# A nanobody against the phage gp6-like head-tail connector protein

The surface this nanobody covered was a helix near the C-terminus of a gp6-like head-tail connector protein from Bacillaceae, together with the loop that follows it. Exposed methionine and aromatic side chains lay there among polar and charged ones. All structures and outcomes here were computed, and none was measured.

Target sequence: MTEQEKNDLLNDVKSYLRITWNEEDEDLSKMIDRNIAYFKTVTGSDVDFVNDGQNRQLLLDRCRYVRNHAVEEFEENFRSEIMNLQFRLYVVEETTNGTT

Starting nanobody: QVQLQESGGGLVQAGGSLRLSCAASAAISTFYMTGWYRQAPGKERAAAAAADSDGLTVAADSVKGRFTISRDNAKNTVYLQMNSLKPEDTAVYYCAAFLKRDGWISYWGQGTQVTVSS

Computed backbone of the complex, before any changes:
């Protein structure tokens, strides 16, 4: 992501969480980075959060769950959305028969 | 090494039905996700429908309500029931199995042709 894209994402997250102050910007950016890493772990791929609105909304929803101390409920509440993301991304990368 | 073998493809008239089968050489209950992808002539391979080990299912919007995925763990077989078939469903259908949530280890069948005539 470019610097502008990172700033736009931070602002979207702040707006979604109703945060109007800047004193938490560094902590929020770290939270966003960890949540991006979460989606890389569960999909095995870099996820497009810039041009795909469904992916971006799912990232915002995870940020909301983390902020509200409810992260352990996220996977249960978004199982279908996470699985759909995984299923779409598996076809994007080339795979081979019998790969280990 | 897991082997997947598809069957049940063929020629069918629009509005008809087909049931695809995918026999696995290992217990399908041990995979995170099993399902079906399809590749139409001149197009990239696309997701059709899948199920996880708990029976949660997902499907592409283009097939929702028409395609139903199911599993028989005792036979190590995954089924795709395709109803209300359209010419746009014409494709080679591939069975796929993904060992873990990240999709790194995957197994694929050779594909079965489905042709829907108007």

Numbering runs sequentially along each chain, not by an antibody scheme. At the start, the binder's M33, Y37, A47, A50 and V58 surrounded target F87. Its CDR2 lay over target R79 and M83, and its CDR3 reached target Y90. Every swap was made in the binder, on the best design so far, which I call the incumbent.

## The aromatic contacts and the CDR2 face

My guess from the modelling was that Y32F/F98Y/I105F weakened binding. F32 still lay against target Q86 but lacked the hydroxyl for the hydrogen bond Y32 had made. Y98 packed on target Y90 as F98 had, and F105 found target T100, where I105 had had no steady partner. The lost hydrogen bond was a plausible cost, though it was not tested alone.

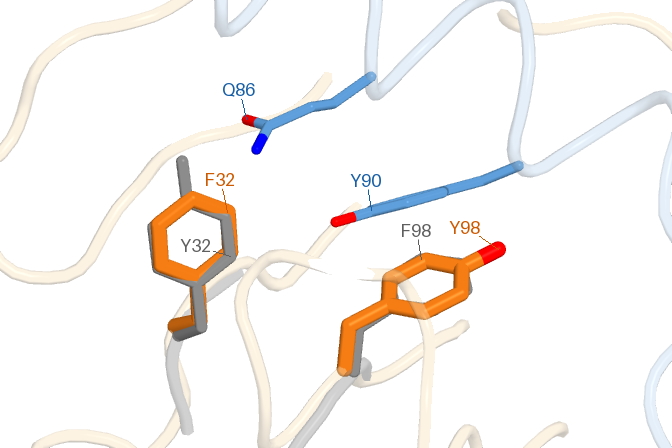
Y32F and F98Y beside target Q86 and Y90, with old side chains in gray, new ones in orange and target residues in blue. Dashes in these pictures mark polar contacts in a single prediction; only those that persist from model to model count as bonds in the text.

Once L56N/D102P was made, the binder was predicted to grip the target more loosely than the incumbent did. L56 had covered target R79, S80 and M83, whereas the polar N56 only brushed R79 and M83. P102 gave up D102's faint contacts with target T41 through G44 and Y90. I suspected the lost leucine packing, but proline could also have constrained CDR3.

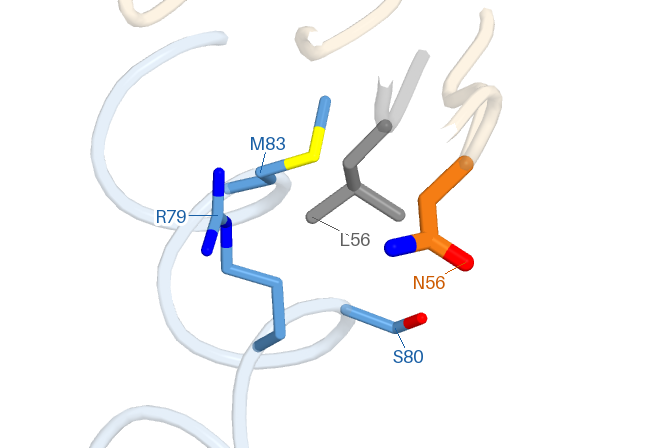
L56N with target R79, S80 and M83.

For mutant A51P/V58W, predicted binding was greatly diminished. A51 had grazed target M83 and V58 had packed against target M83, N84 and F87, but the variant could not be placed reliably. Tryptophan may have been too bulky, or proline may have distorted the strand leading into CDR2.

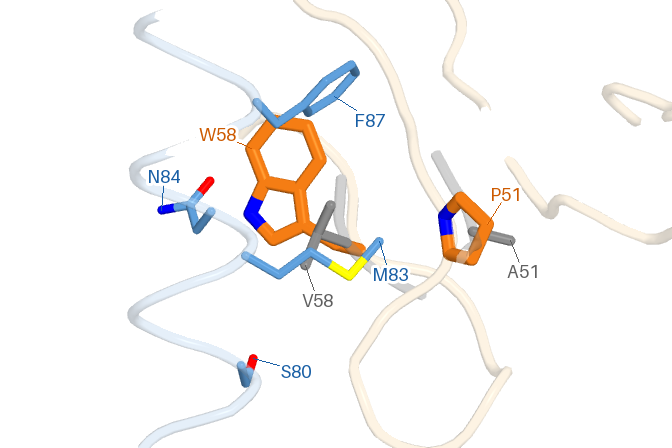
V58W and A51P, laid onto the earlier design's pose, with target S80, M83, N84 and F87.

My reading of the prediction was that D52S/D102L left binding about unchanged. S52 kept the packing on target M83 but lost D52's salt bridge to target R79, while L102 turned a glancing contact into packing on target V42. Either both changes mattered little or they cancelled.

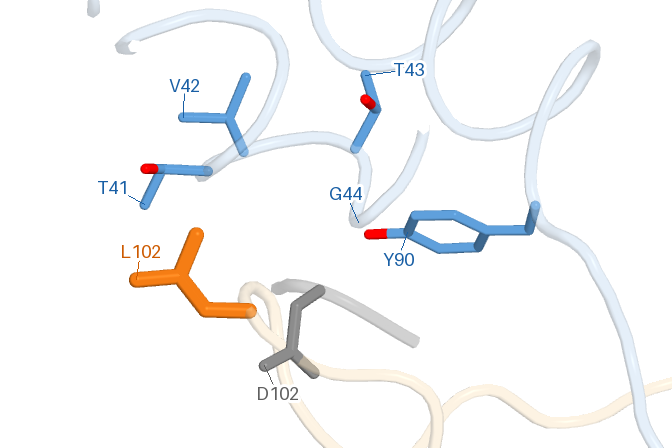
D102L beside target T41 through G44 and Y90.

With V58I in place, the binder was expected to hold on about as tightly as the incumbent. Isoleucine packed on target M83, N84 and F87 just as valine had, so its extra carbon apparently fitted without adding much. The incumbent kept valine.

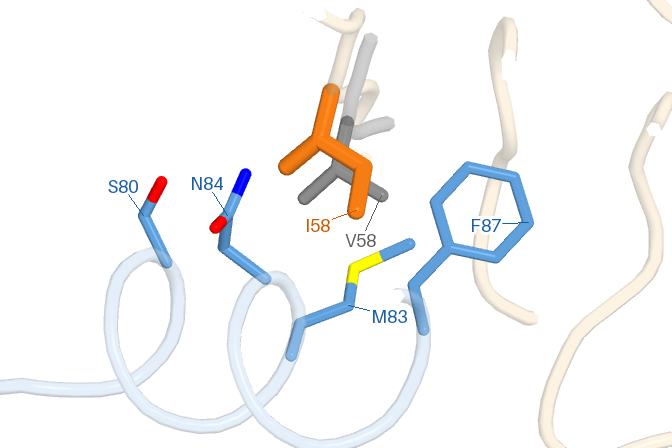
V58I against target S80, M83, N84 and F87.

## The target helix from E75 to Y90

In mutant R101I, modelled binding was diminished. R101 had formed a salt bridge with target E75 and hydrogen bonds through its backbone to target Q86 and Y90. The isoleucine variant had no trustworthy pose. Isoleucine cannot pair with a glutamate, and its branching may also have disturbed the loop.

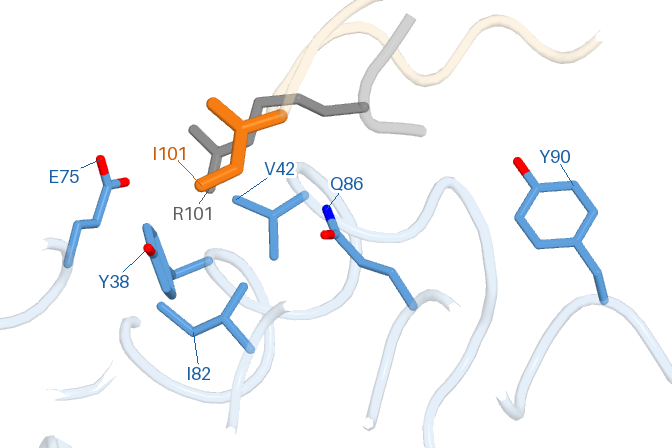
R101I with target V42, E75, Q86 and Y90 among the surrounding residues.

My expectation from the model was that V58D weakened binding. Aspartate gained a hydrogen bond to target N84 and still touched F87, but lost valine's packing on M83. Since isoleucine had been tolerated, I inferred that this spot preferred a modest hydrophobic side chain. A carboxylate is costly to strip of water, and a hydrogen bond may not repay that.

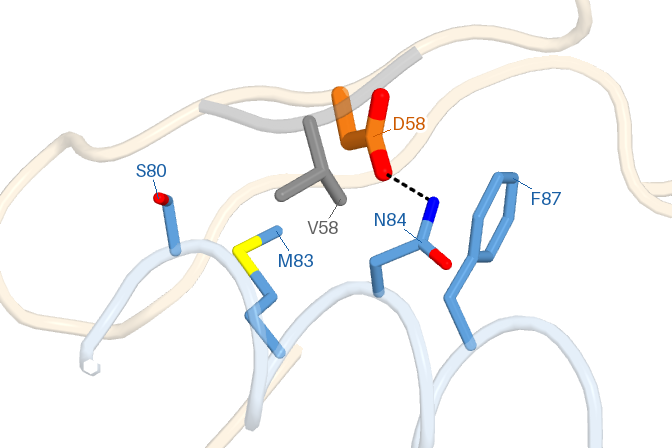
V58D against target S80, M83, N84 and F87.

## CDR3 and the loop after the helix

Once I105V was made, the binder was predicted to grip more tightly than the incumbent. I105 had had no steady contact, but V105 packed on target Y90 and bonded backbone to backbone with target V91. The pose shifted, adding main-chain hydrogen bonds from binder G103 to target V42 and V91, and a backbone hydrogen bond between binder R45 and target Y90. The smaller side chain seemingly let CDR3 settle against the target's backbone. This design became the incumbent.

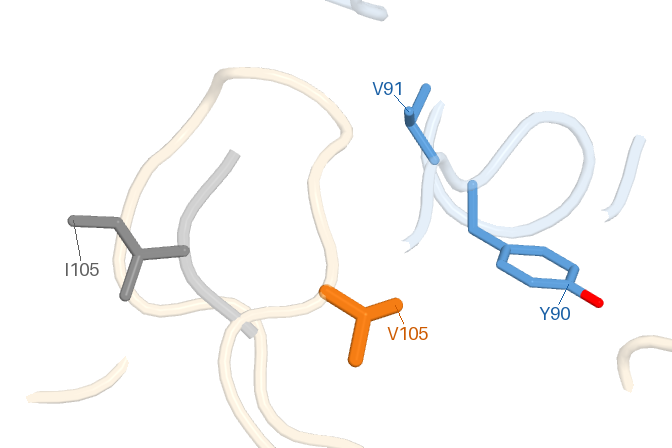
I105V near target Y90 and V91, with the old binder laid onto the new pose.

For mutant D102S/W104F, computed binding was enhanced. In the shifted pose, D102 had made a main-chain hydrogen bond with target G44, whereas S102 only skimmed target V42 and Q86. W104 had packed on target V91, V92 and E93, and F104 traded V92 for G44. The smaller ring may have fitted better, but the contacts did not clearly explain the gain. Both swaps were carried forward.

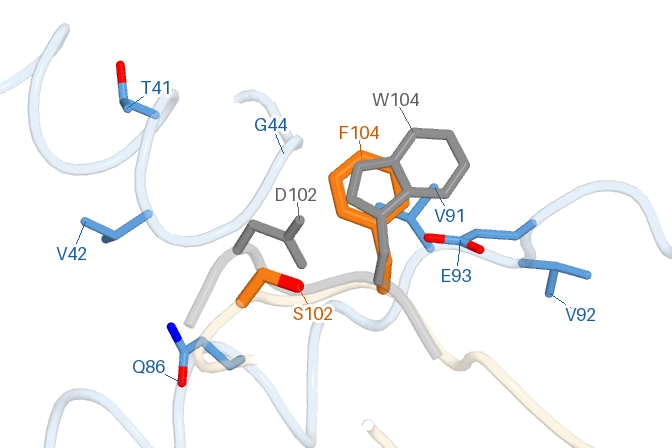
W104F and D102S among target V42, G44, Q86 and V91 through E93.

My guess, going by the model, was that F98Y/S102D/G103V weakened binding severely. Y98 came off target Y90 and merely grazed Q86, and D102 lost serine's light contacts. V103 packed on target T43 and G44, but the main-chain bonds from binder positions 103 and 105 to target V91 disappeared, as did binder F104's contact with G44. Binder R101, which had been sitting near the like-charged target R79, regained its salt bridge to E75. That evidently did not make up for the losses.

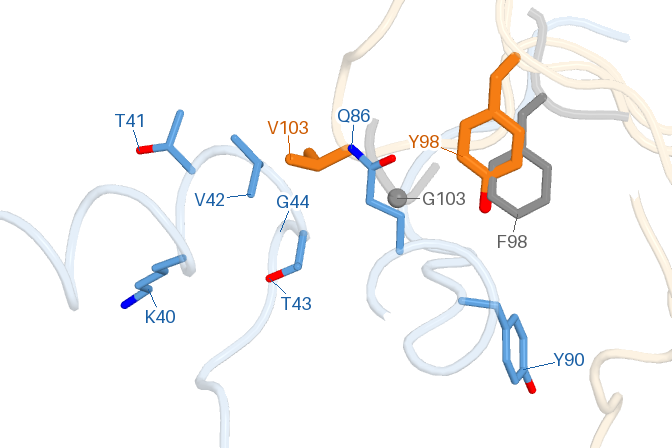
G103V and F98Y with target K40 through G44, Q86 and Y90.

After M33L/F98L/F104W, the predicted grip was far looser than the incumbent's. L33 kept target M83 but lost F87, L98 lost target Y90, and W104 retained only target E93, letting go of G44 and V91. The backbone bonds from binder R45 to target Y90 and binder G103 to target V91 also went. Binder R101 again found target E75, plus a backbone bond to Q86, but the broad loss of packing probably outweighed this.

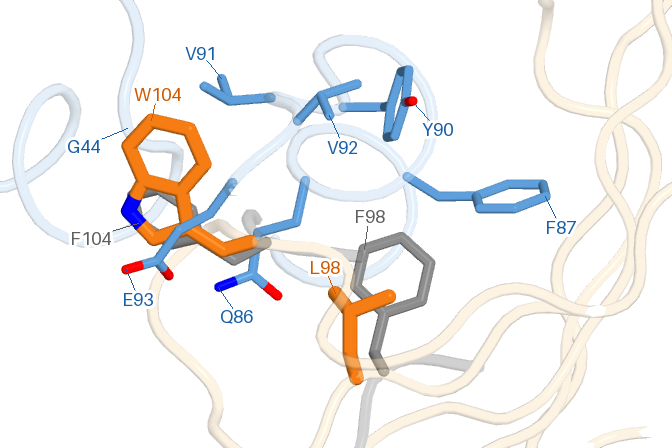
F104W and F98L with target G44, Q86, F87 and Y90 through E93.

In mutant Y32Q/R101L/S102K, modelled binding was sharply diminished. Q32 lost tyrosine's packing and hydrogen bond with target Q86. L101 removed the positive charge near target R79 but found no partner, and K102 only brushed target T41. The pose moved, and binder R45, G103 and F104 lost their holds on target Y90, V91 and G44 respectively. No single swap could be blamed.

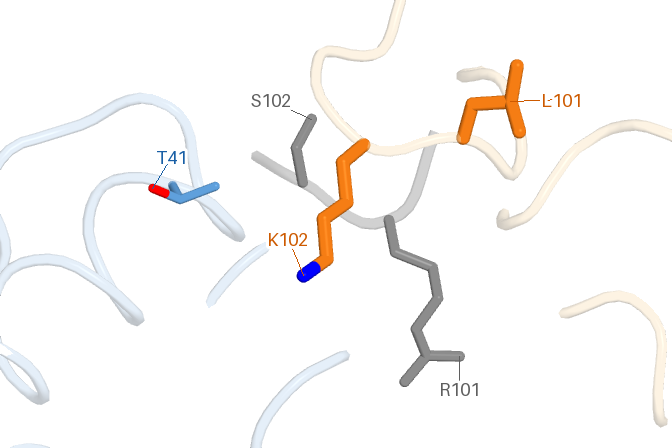
R101L and S102K near target T41, with the old binder laid onto the new pose.

## CDR2 and CDR3 across the whole site

I took the prediction to mean that D54H/F98Y/F104Y weakened binding greatly. H54 replaced a salt bridge to target R79 with simple packing. Y98 made only faint contact with target Q86, F87 and Y90, and Y104 kept target V91 but lost G44 and E93. Binder R101 returned to target E75, while binder G103 lost its bond to V91. The added hydroxyls may have been hard to accommodate, though neither was tested alone.

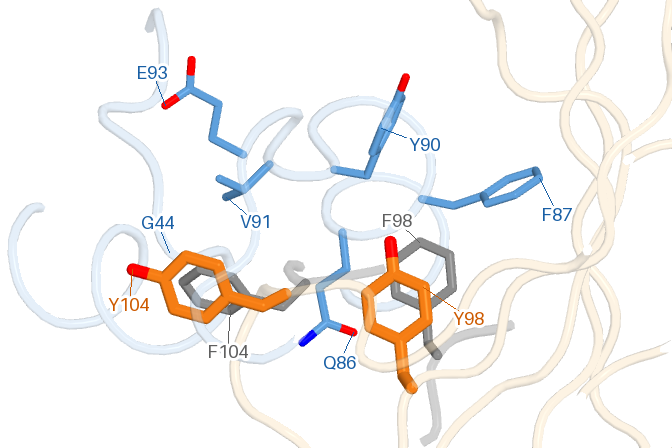
F104Y and F98Y with target G44, Q86, F87, Y90, V91 and E93.

Once Y32I/D52E was made, the binder was expected to hold the target much more loosely than the incumbent did. No dependable pose emerged to show what became of Y32's hydrogen bond to target Q86 or D52's contacts with target R79 and M83. Isoleucine could not supply that bond, and glutamate, despite keeping the charge, may have been too long.

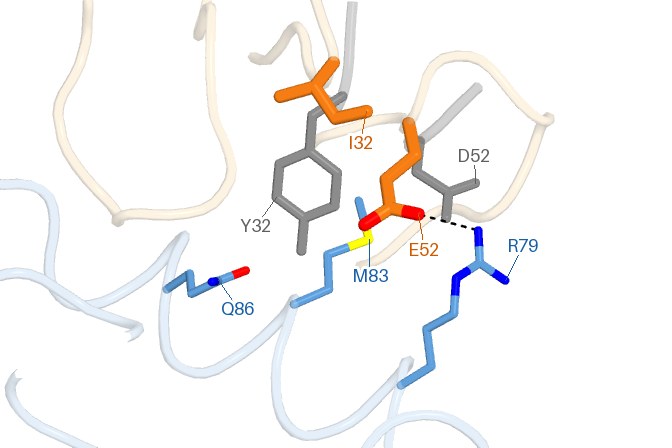
D52E and Y32I with target R79, M83 and Q86.

For mutant V58I, now on the newer incumbent, predicted binding was essentially preserved. Isoleucine again matched valine's contacts with target M83, N84 and F87. Binder F98 picked up packing on F87 without a clear benefit, and valine stayed.

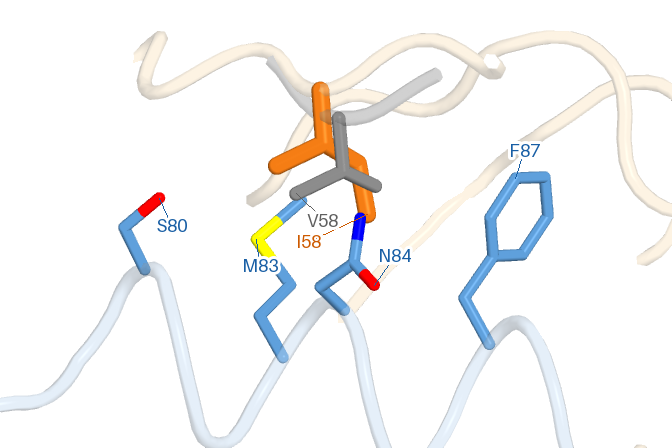
V58I beside target S80, M83, N84 and F87.

My guess from the computation was that A50G/V58I/S102V weakened binding. Without alanine's methyl, G50 only grazed target M83 and F87, where A50 had packed on F87. I58 lost target N84, and V102 remained a marginal contact. Binder F98 reached F87 and binder R101 left target R79. Since V58I alone had been neutral, suspicion fell on the other swaps, particularly the gap glycine could leave beside F87.

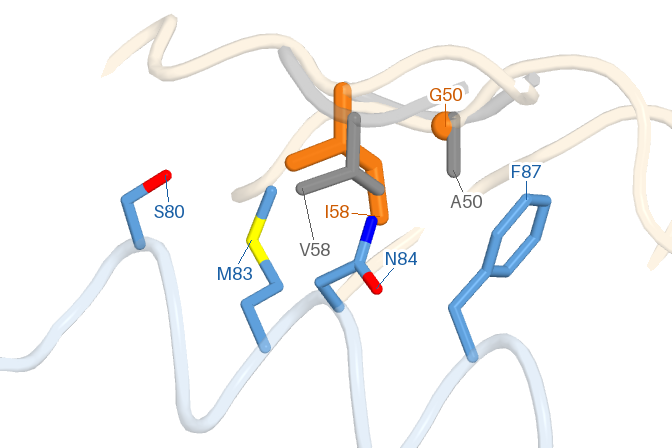
V58I and A50G with target S80, M83, N84 and F87.

With L56S/V105T made, the modelled grip was far looser than the incumbent's. L56 had packed on target R79, S80 and M83, and V105 had packed on target Y90 and bonded to V91's backbone. The variant had no reliable placement. Both swaps put a hydroxyl into a hydrophobic contact, which likely hurt, and serine also covered much less surface than leucine.

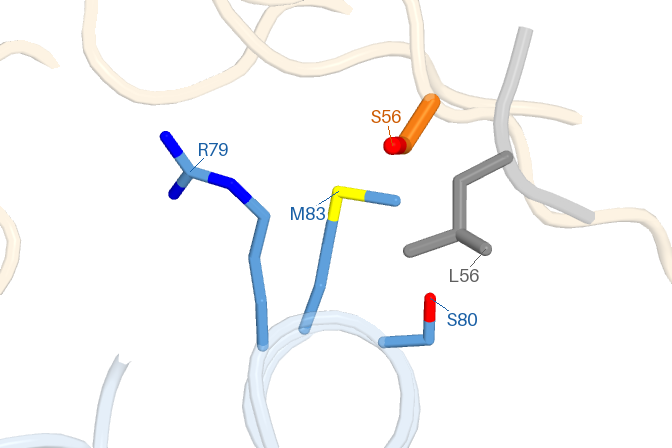
L56S with target R79, S80 and M83.

In mutant A51V/D54E/G103S, predicted binding was enhanced. V51 grazed target M83 as alanine had, and E54 gave up D54's salt bridge, only brushing target R79. S103 kept glycine's main-chain bond to target V91 and added one to T43. It also packed on target T43, Q86 and L89 and hydrogen-bonded to Q86's backbone, while binder F98 gained packing on target F87. Serine looked the likeliest contributor, being small enough to fit and polar enough to satisfy a backbone group, but it was not isolated. All three swaps were kept.

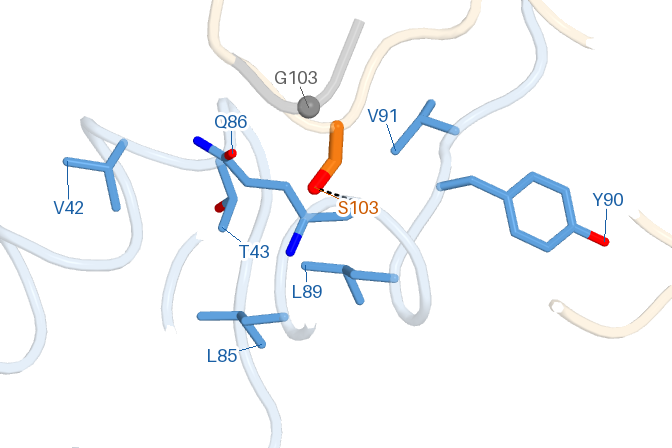
G103S among target V42, T43, L85, Q86, L89, Y90 and V91.

My reading of the model was that Y32F/R101P/S103R weakened binding drastically. Y32 had been hydrogen-bonded to target Q86, R101 had only skimmed target V42 and Q86, and S103 had been tucked among target T43, Q86 and L89. The variant could not be positioned with confidence. Arginine was probably too large for serine's niche, although the missing tyrosine hydroxyl and the rigid proline could also have contributed.

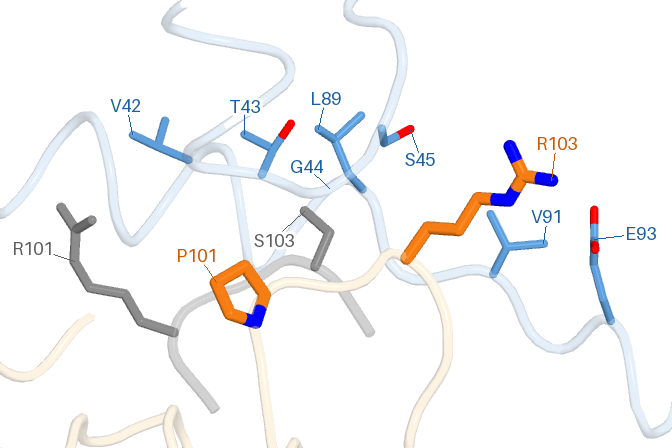
S103R and R101P near target V42 through S45, L89, V91 and E93.

## The interface as a whole

The best design carried A51V/D54E/D102S/G103S/W104F/I105V. It was predicted to bind far better than the starting nanobody, and its modelled interface was a confident one.

Final nanobody: QVQLQESGGGLVQAGGSLRLSCAASAAISTFYMTGWYRQAPGKERAAAAAVDSEGLTVAADSVKGRFTISRDNAKNTVYLQMNSLKPEDTAVYYCAAFLKRSSFVSYWGQGTQVTVSS

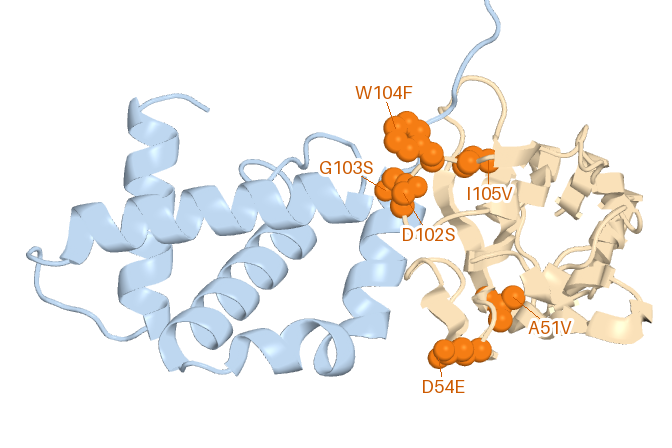
The whole final complex, with the target in pale blue, the binder in pale orange and the side chains that differ from the start as orange spheres.

On the target helix, the predictions favored hydrophobic cover for M83 and F87, supplied by binder M33, Y37, A47, A50, L56, V58 and F98. Position 58 accepted valine or isoleucine but did worse with aspartate. Binder Y32 offered target Q86 both a ring and a hydrogen bond, and every design that replaced it fared worse, though always alongside other swaps.

Past the helix, the predictions favored a CDR3 that paired its backbone with target T43 and V91. That went with a small serine at binder position 103, phenylalanine at 104 against target G44, V91 and E93, and valine at 105 on target Y90. Valine at 105 was the only improvement traced to a single swap. Binder framework residues R45 and W108 helped hold target Y90.

Salt bridges appeared less important: the final design did without those to target E75 and R79, although replacing binder R101 with isoleucine had hurt in the original pose. The predictions argued against polar replacements at binder positions 56 and 58 and, less certainly because the swaps came in groups, against glycine at 50, tyrosine or leucine at 98, valine or arginine at 103, and proline in or beside the binding loops.